A tryptophan on a short helix is the most distinctive residue of the binding site on this target, a phage protein. Small and polar residues share its helix, and nearby loops add a leucine, a phenylalanine and a threonine. The binder is a 67-residue minibinder with two helices and a C-terminal loop. All structures and binding outcomes here come from computation, and none has been measured.

Target sequence: MSEKIAVVYIGPKPVKKDTLTGSRTLFPRLEPVHVDSALAWQLLAFPDVWVRHEELDGVLKKQQQDEQLRQAQQAQEREQLALAEAENSFVVSVGGQDVDLSKLTSARLATLCEAEELNIHKDPKETADAFRVRVREAFRRRVAETEQHGGTD

Starting binder sequence: QLSKKKRKLYRKQRKKLRRKMRKLAKKYKKAMKKAKSPKKRKKVTKKYQKKFKKLGKKYPGYVDAPD

In the starting model, binder Y28, T45, Q49 and F52 gather around that tryptophan, target W41. Binder L17, R18 and M21 lie further along, toward target L20 and F46, and the binder's tail reaches target K13 and K16. Each variant is compared with the parent sequence, the best design up to that point. Below, target residues are labelled as such, and all others belong to the binder.

## Variant 1

Q49I/F52E is predicted to destabilize the complex severely. Both positions lie on helix 2 and originally rest against target W41, with F52 also touching target Q42. The variant has no reliable bound structure. Replacing an aromatic ring with a charge beside the tryptophan is a plausible cause, though Q49I may contribute.

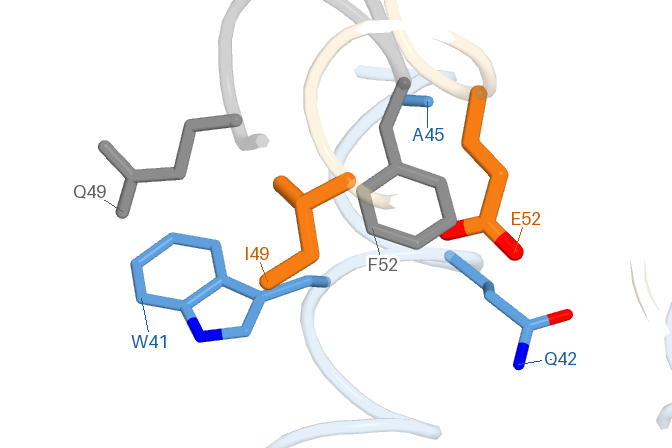
Q49I/F52E near target W41, Q42 and A45, with old side chains in gray, new ones in orange and target residues in blue. Dashes in these pictures mark polar contacts in a single prediction; only those that persist from model to model count as bonds in the text.

## Variant 2

R18W is predicted to destabilize the complex. On helix 1, arginine hydrogen-bonds to the backbone of target T19 and lies against target L20. Tryptophan bonds to the backbone of target L20 instead and contacts target L20 and T21. A rigid ring may suit this loop less well than a flexible chain.

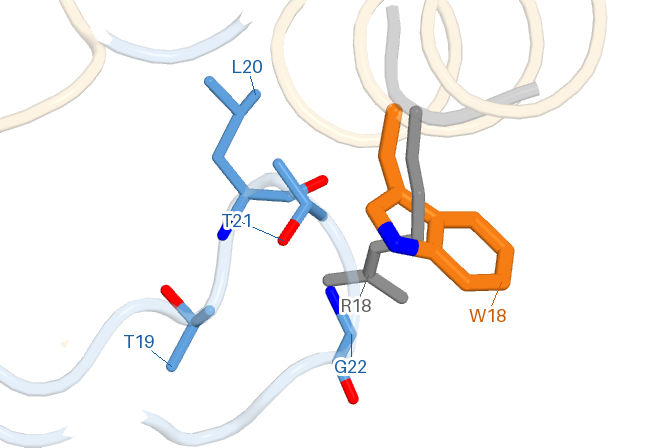
R18W beside target T19, L20, T21 and G22.

## Variant 3

With M21S/Y28W, the model predicts a large destabilization. In helix 1 of the parent, M21 covers target Q42 and F46, while Y28 hydrogen-bonds to target S37 and W41. No binding mode emerges with confidence. Serine gives up nonpolar surface and tryptophan lacks the tyrosine hydroxyl, so either could be responsible.

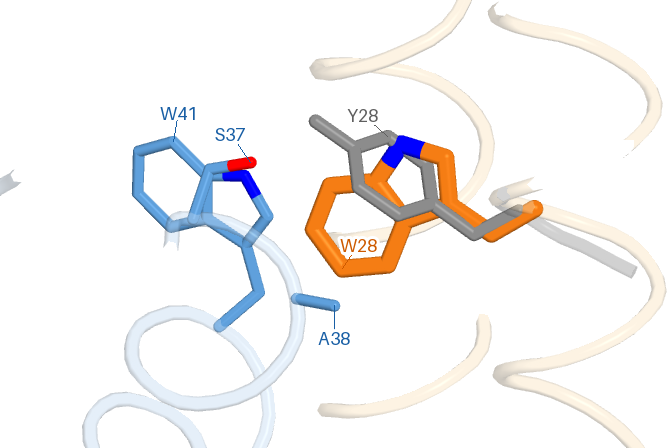
Y28W near target S37, A38 and W41, with the variant overlaid on the parent's pose.

## Variant 4

L55I is predicted to stabilize the complex. Neither residue at this helix 2 position makes lasting contact with the target, so the interface does not explain the gain, though packing within the binder might. L55I joins the parent sequence.

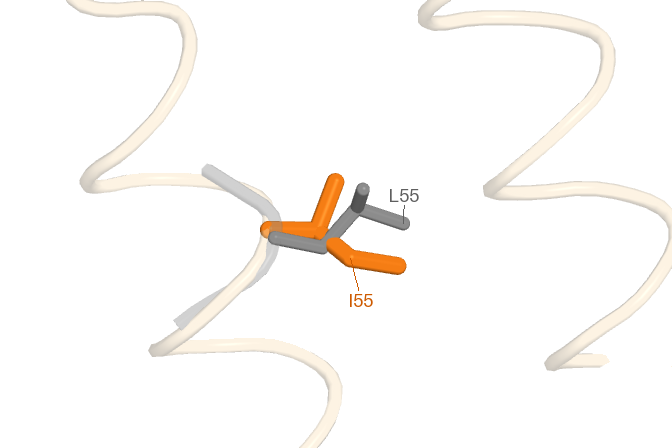
L55I, with no target residue near enough to draw.

## Variant 5

For R18M/Y59K, the prediction is a less stable complex. Methionine stays against target L20 but cannot form arginine's hydrogen bond to the target T19 backbone. On helix 2, Y59 grazes target F46, whereas lysine has no consistent contact. The pairing leaves open which loss matters.

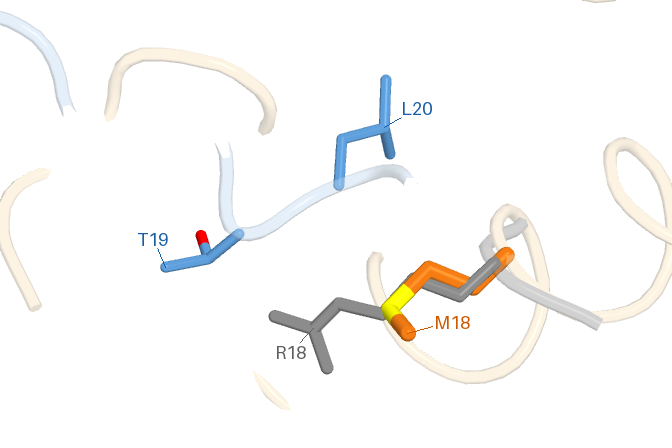
R18M beside target T19 and L20.

## Variant 6

R22W/Y28I is predicted to destabilize the complex greatly. R22, on helix 1, only brushes target Q42, but Y28 sits against target S37, A38 and W41. The model cannot place the variant with confidence. Isoleucine can make none of tyrosine's side-chain hydrogen bonds, which is a likely reason, although the added tryptophan may also interfere.

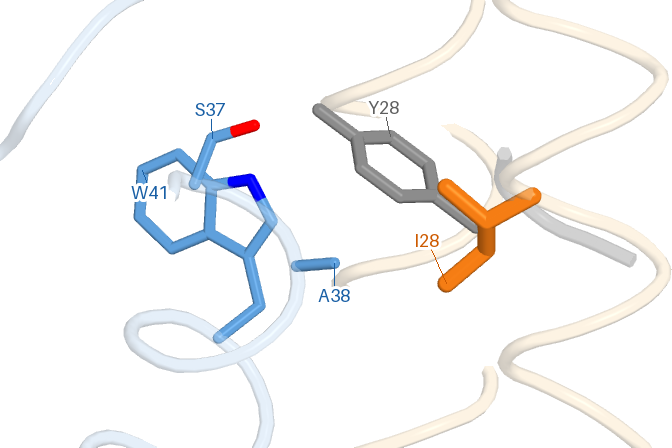
Y28I near target S37, A38 and W41, with the variant superimposed on the parent's pose.

## Variant 7

M21K is predicted to leave the complex far less stable. Methionine fits against target Q42 and F46, and with lysine there is no dependable bound structure. The side chains are similar in length, so the likely problem is burying a charge in a largely nonpolar patch.

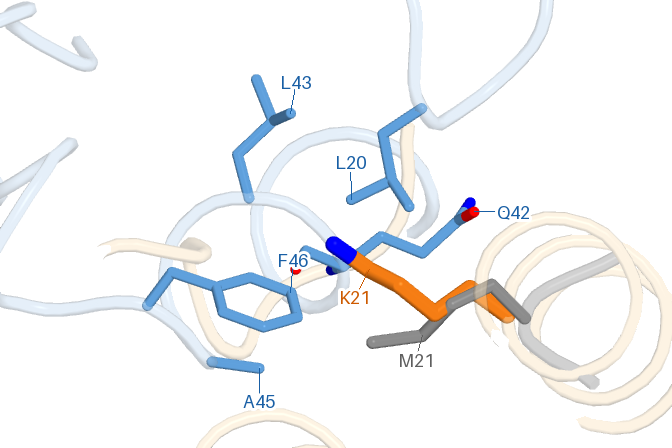
M21K among target L20, Q42, L43, A45 and F46, with the variant overlaid on the parent's pose.

## Variant 8

A25G/F52I brings a large predicted destabilization. Position 25, on helix 1, skims target Q42 before and after. I52 keeps the contacts with target W41 and Q42 and adds target A45, but Y28 loses its hydrogen bonds to target S37 and W41. Either mutation might disturb how the helices sit around the tryptophan.

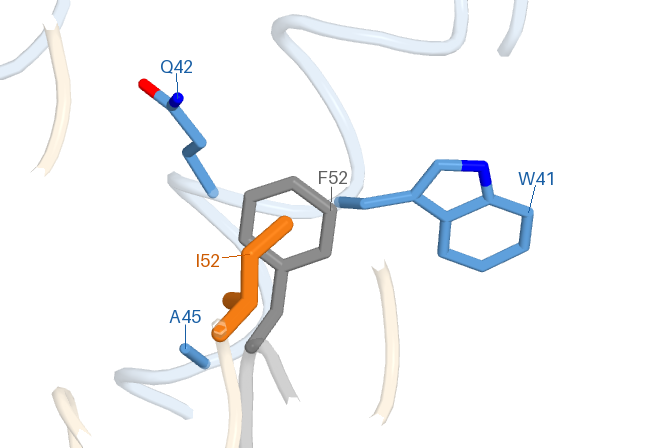
F52I beside target W41, Q42 and A45.

## Variant 9

F52W/K53M is predicted to destabilize the complex. W52 still meets target W41 and Q42, and neighbouring M53 lies against target A45, which lysine only grazed. V63 gains contact with target V49, yet Y28 again loses its hydrogen bonds. The added nonpolar contact apparently does not make up for that.

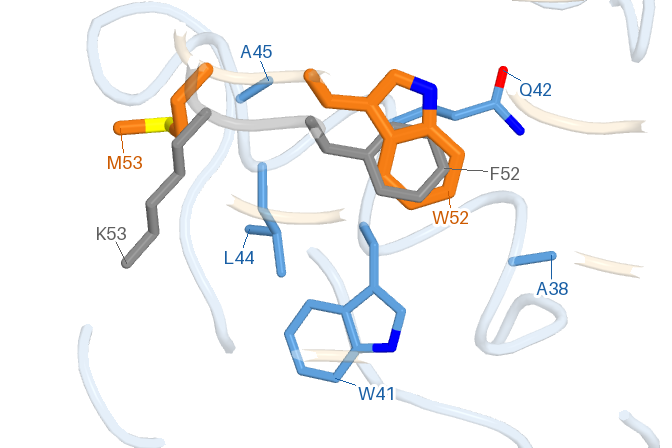
F52W/K53M near target A38, W41, Q42, L44 and A45.

## Variant 10

The model expects R18K/F52L to destabilize the complex sharply. Lysine preserves arginine's contacts with target T19 and L20, and leucine touches target W41, Q42 and A45. Despite some new packing elsewhere, helix 1 loosens: L17 leaves target L20, M21 leaves target Q42, and Y28 stops bonding to target S37. Losing the ring at 52 is the likelier cause, but it is not tested alone here.

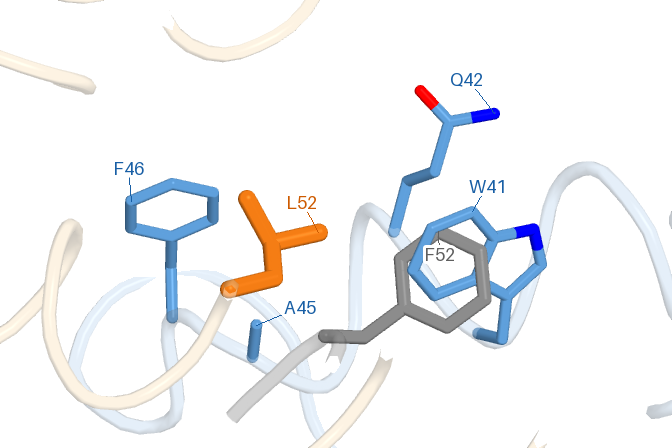
F52L beside target W41, Q42, A45 and F46.

## Variant 11

G56R is predicted to destabilize the complex drastically. This helix 2 glycine lies just within reach of target A45 and F46, and the arginine variant finds no convincing pose. There is probably too little room for a long, charged side chain.

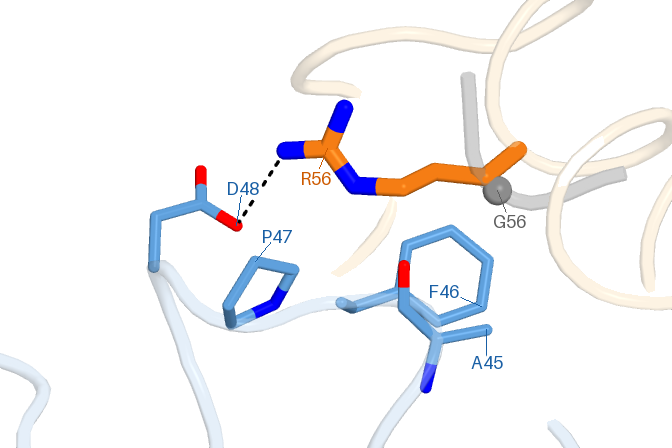
G56R near target A45, F46, P47 and D48.

## Variant 12

Under R14M/F52L, predicted stability falls steeply. On helix 1, R14 hydrogen-bonds to target T19, while methionine leans on target L20 instead. L52 again adds target A45 to the contacts at its position. The binder shifts on the target, and Y28 parts from target S37 and A38. The mutations cannot be separated, but both F52L variants weaken the hold of Y28.

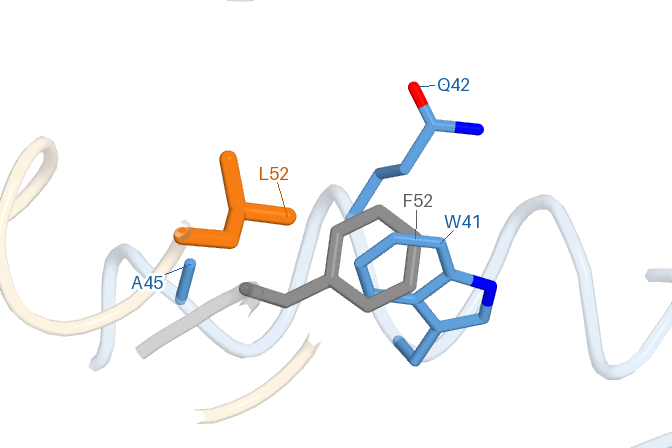
F52L next to target W41, Q42 and A45.

## Variant 13

R18M/P60A is predicted to stabilize the complex. M18 keeps contact with target L20 and gives up the bond to target T19. In the C-terminal loop, A60 lightly touches target F46, which proline did not steadily reach, and V63 loses its backbone hydrogen bond to target K16.

These contacts do not account for the gain, though removing proline may let the loop settle differently. R18M also appears in variant 5, so its partner mutation seems to matter, but neither is tested alone. Both mutations join L55I in the parent sequence.

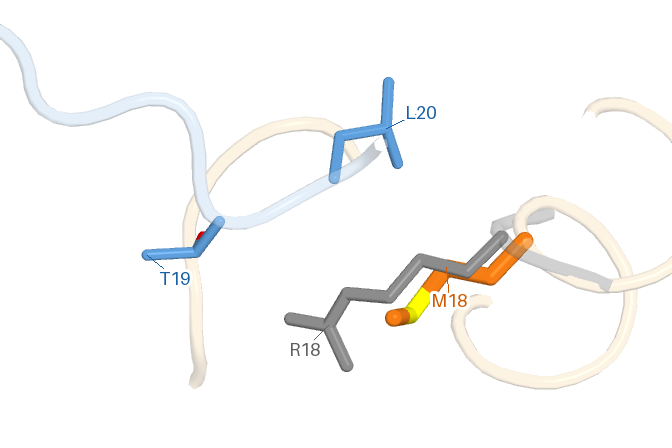
R18M next to target T19 and L20.

## Variant 14

Q49M/F52I is predicted to destabilize the complex heavily. M49 stays against target W41 as glutamine did, but I52 leaves the tryptophan and contacts target Q42 and A45. Y28 loses its hydrogen bonds. New bonds from V63 to target K16 and from D64 to target Y9 seem unable to offset the disruption around target W41.

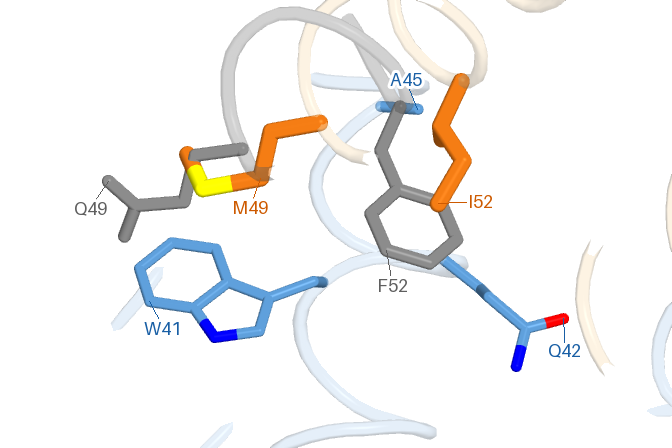
Q49M/F52I near target W41, Q42 and A45.

## Variant 15

L17A lowers the predicted stability of the complex. Leucine spans target L20 and F46 from helix 1, while alanine scarcely reaches target L20. The tail gains hydrogen bonds, but those from R14 to target T19 and from Y28 to target S37 disappear. Leucine's bulk probably helps seat the whole helix.

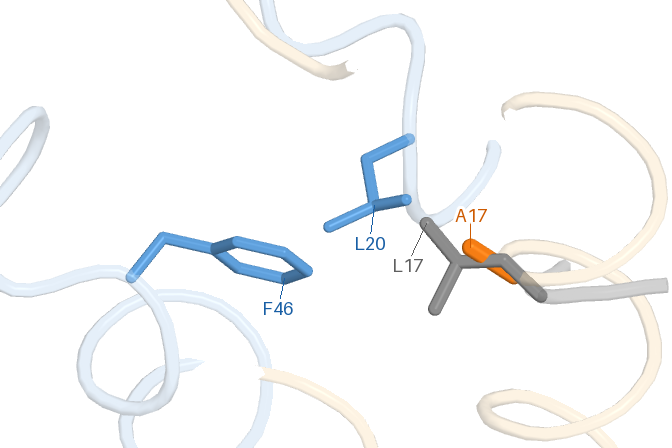
L17A beside target L20 and F46.

## Variant 16

A65P is predicted to leave stability essentially unchanged. Both residues make only glancing contact with target T19, and this part of the tail appears to tolerate a stiffer backbone. The parent sequence keeps alanine.

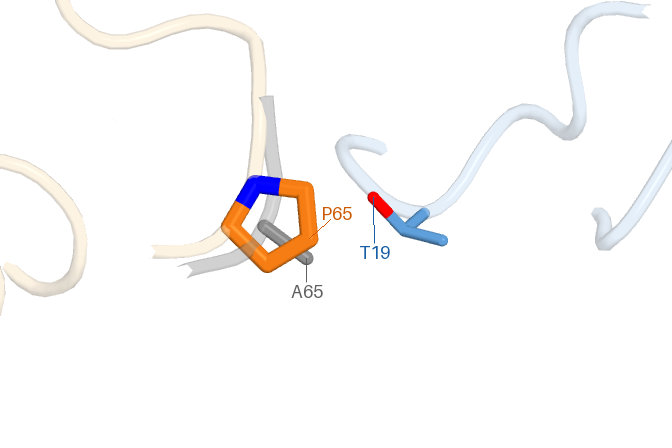
A65P near target T19.

## Variant 17

On its own, A25G is predicted to destabilize the complex. In the current parent, the alanine methyl group rests on target Q42, which glycine hardly touches. Y28 loses its hydrogen bonds, and although M21 and R22 gain contacts, R14 moves close to the like-charged target K16. Glycine both removes packing and favors helices less, and either effect could contribute.

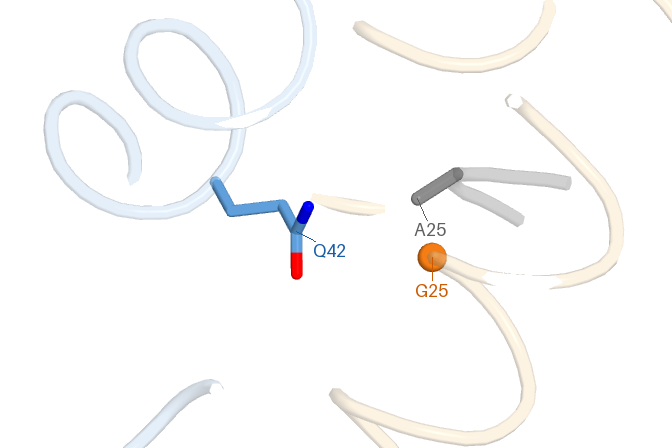
A25G beside target Q42.

## Variant 18

F52I alone is predicted to destabilize the complex strongly. Isoleucine contacts target W41 and Q42, as phenylalanine does, and also target A45. However, R14 loses its bond to target T19 and nears target K16, and Y28 comes away from target S37. This mutation could explain much of the loss in variants 8 and 14. The flat phenyl ring probably sets a fit that branched side chains cannot reproduce.

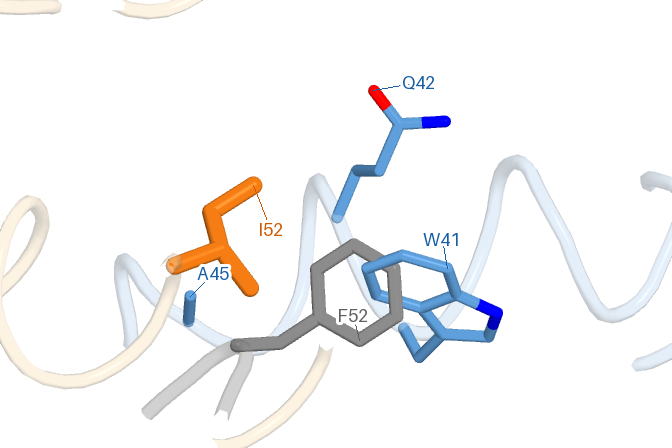
F52I against target W41, Q42 and A45.

## Variant 19

With K54R, predicted stability stays about the same. This helix 2 position has no persistent target contact with either residue, and the positive charge is preserved. The parent sequence keeps lysine.

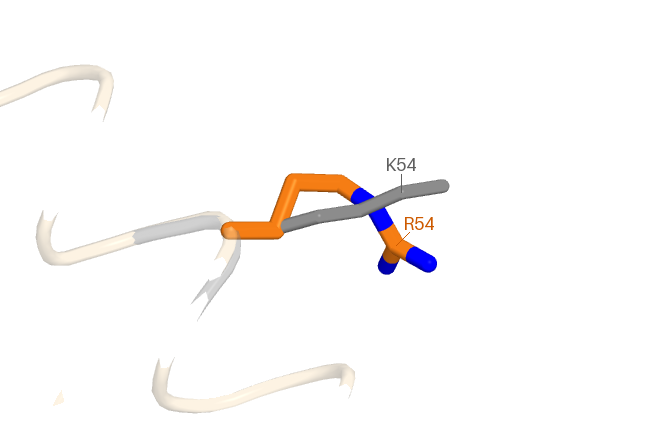
K54R, with no target residue close enough to show.

## What the target wants

The best design is variant 13, which carries R18M/L55I/P60A. It is predicted to form a far more stable complex than the starting design, with a confidently modelled interface.

Final binder sequence: QLSKKKRKLYRKQRKKLMRKMRKLAKKYKKAMKKAKSPKKRKKVTKKYQKKFKKIGKKYAGYVDAPD

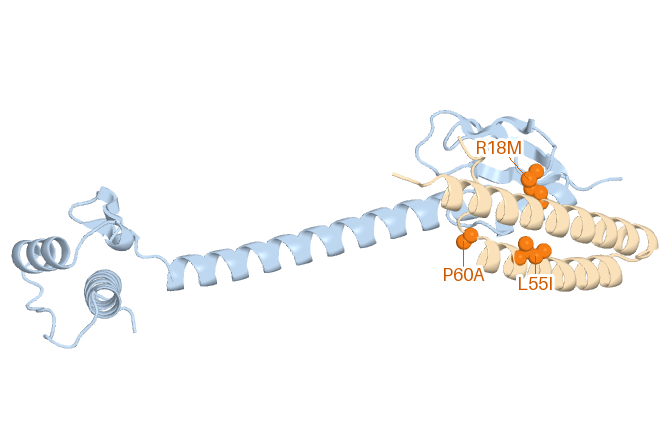
The final complex, with the target in pale blue, the binder in pale orange and the side chains that differ from the start as orange spheres.

The predictions favor enclosing target W41 with Y28 and F52, supported by T45 and Q49. Position 52 does best as phenylalanine: isoleucine alone is very costly, and variants carrying leucine, tryptophan or glutamate all fall behind. Tyrosine at 28 offers both a ring and hydrogen bonds to target S37 and W41. It is replaced only in double mutants, but its bond to target S37 is repeatedly lost in variants predicted to be less stable.

Around target L20, Q42 and F46, the predictions favor nonpolar side chains of the right size: leucine at 17, methionine at 21 and alanine at 25. Methionine is acceptable at 18 alongside A60, and I55 helps without steady target contact. At the edges, R14 bonds to target T19, V63 covers target F46, V49 and W50, and D64 forms a salt bridge with target K16. Positions 54 and 65 tolerate the changes tried.

The models argue against a charge at 21, a large side chain at 56, tryptophan at 18 and trimming 17 or 25. They also disfavor gaining peripheral contacts at the expense of the fit around target W41.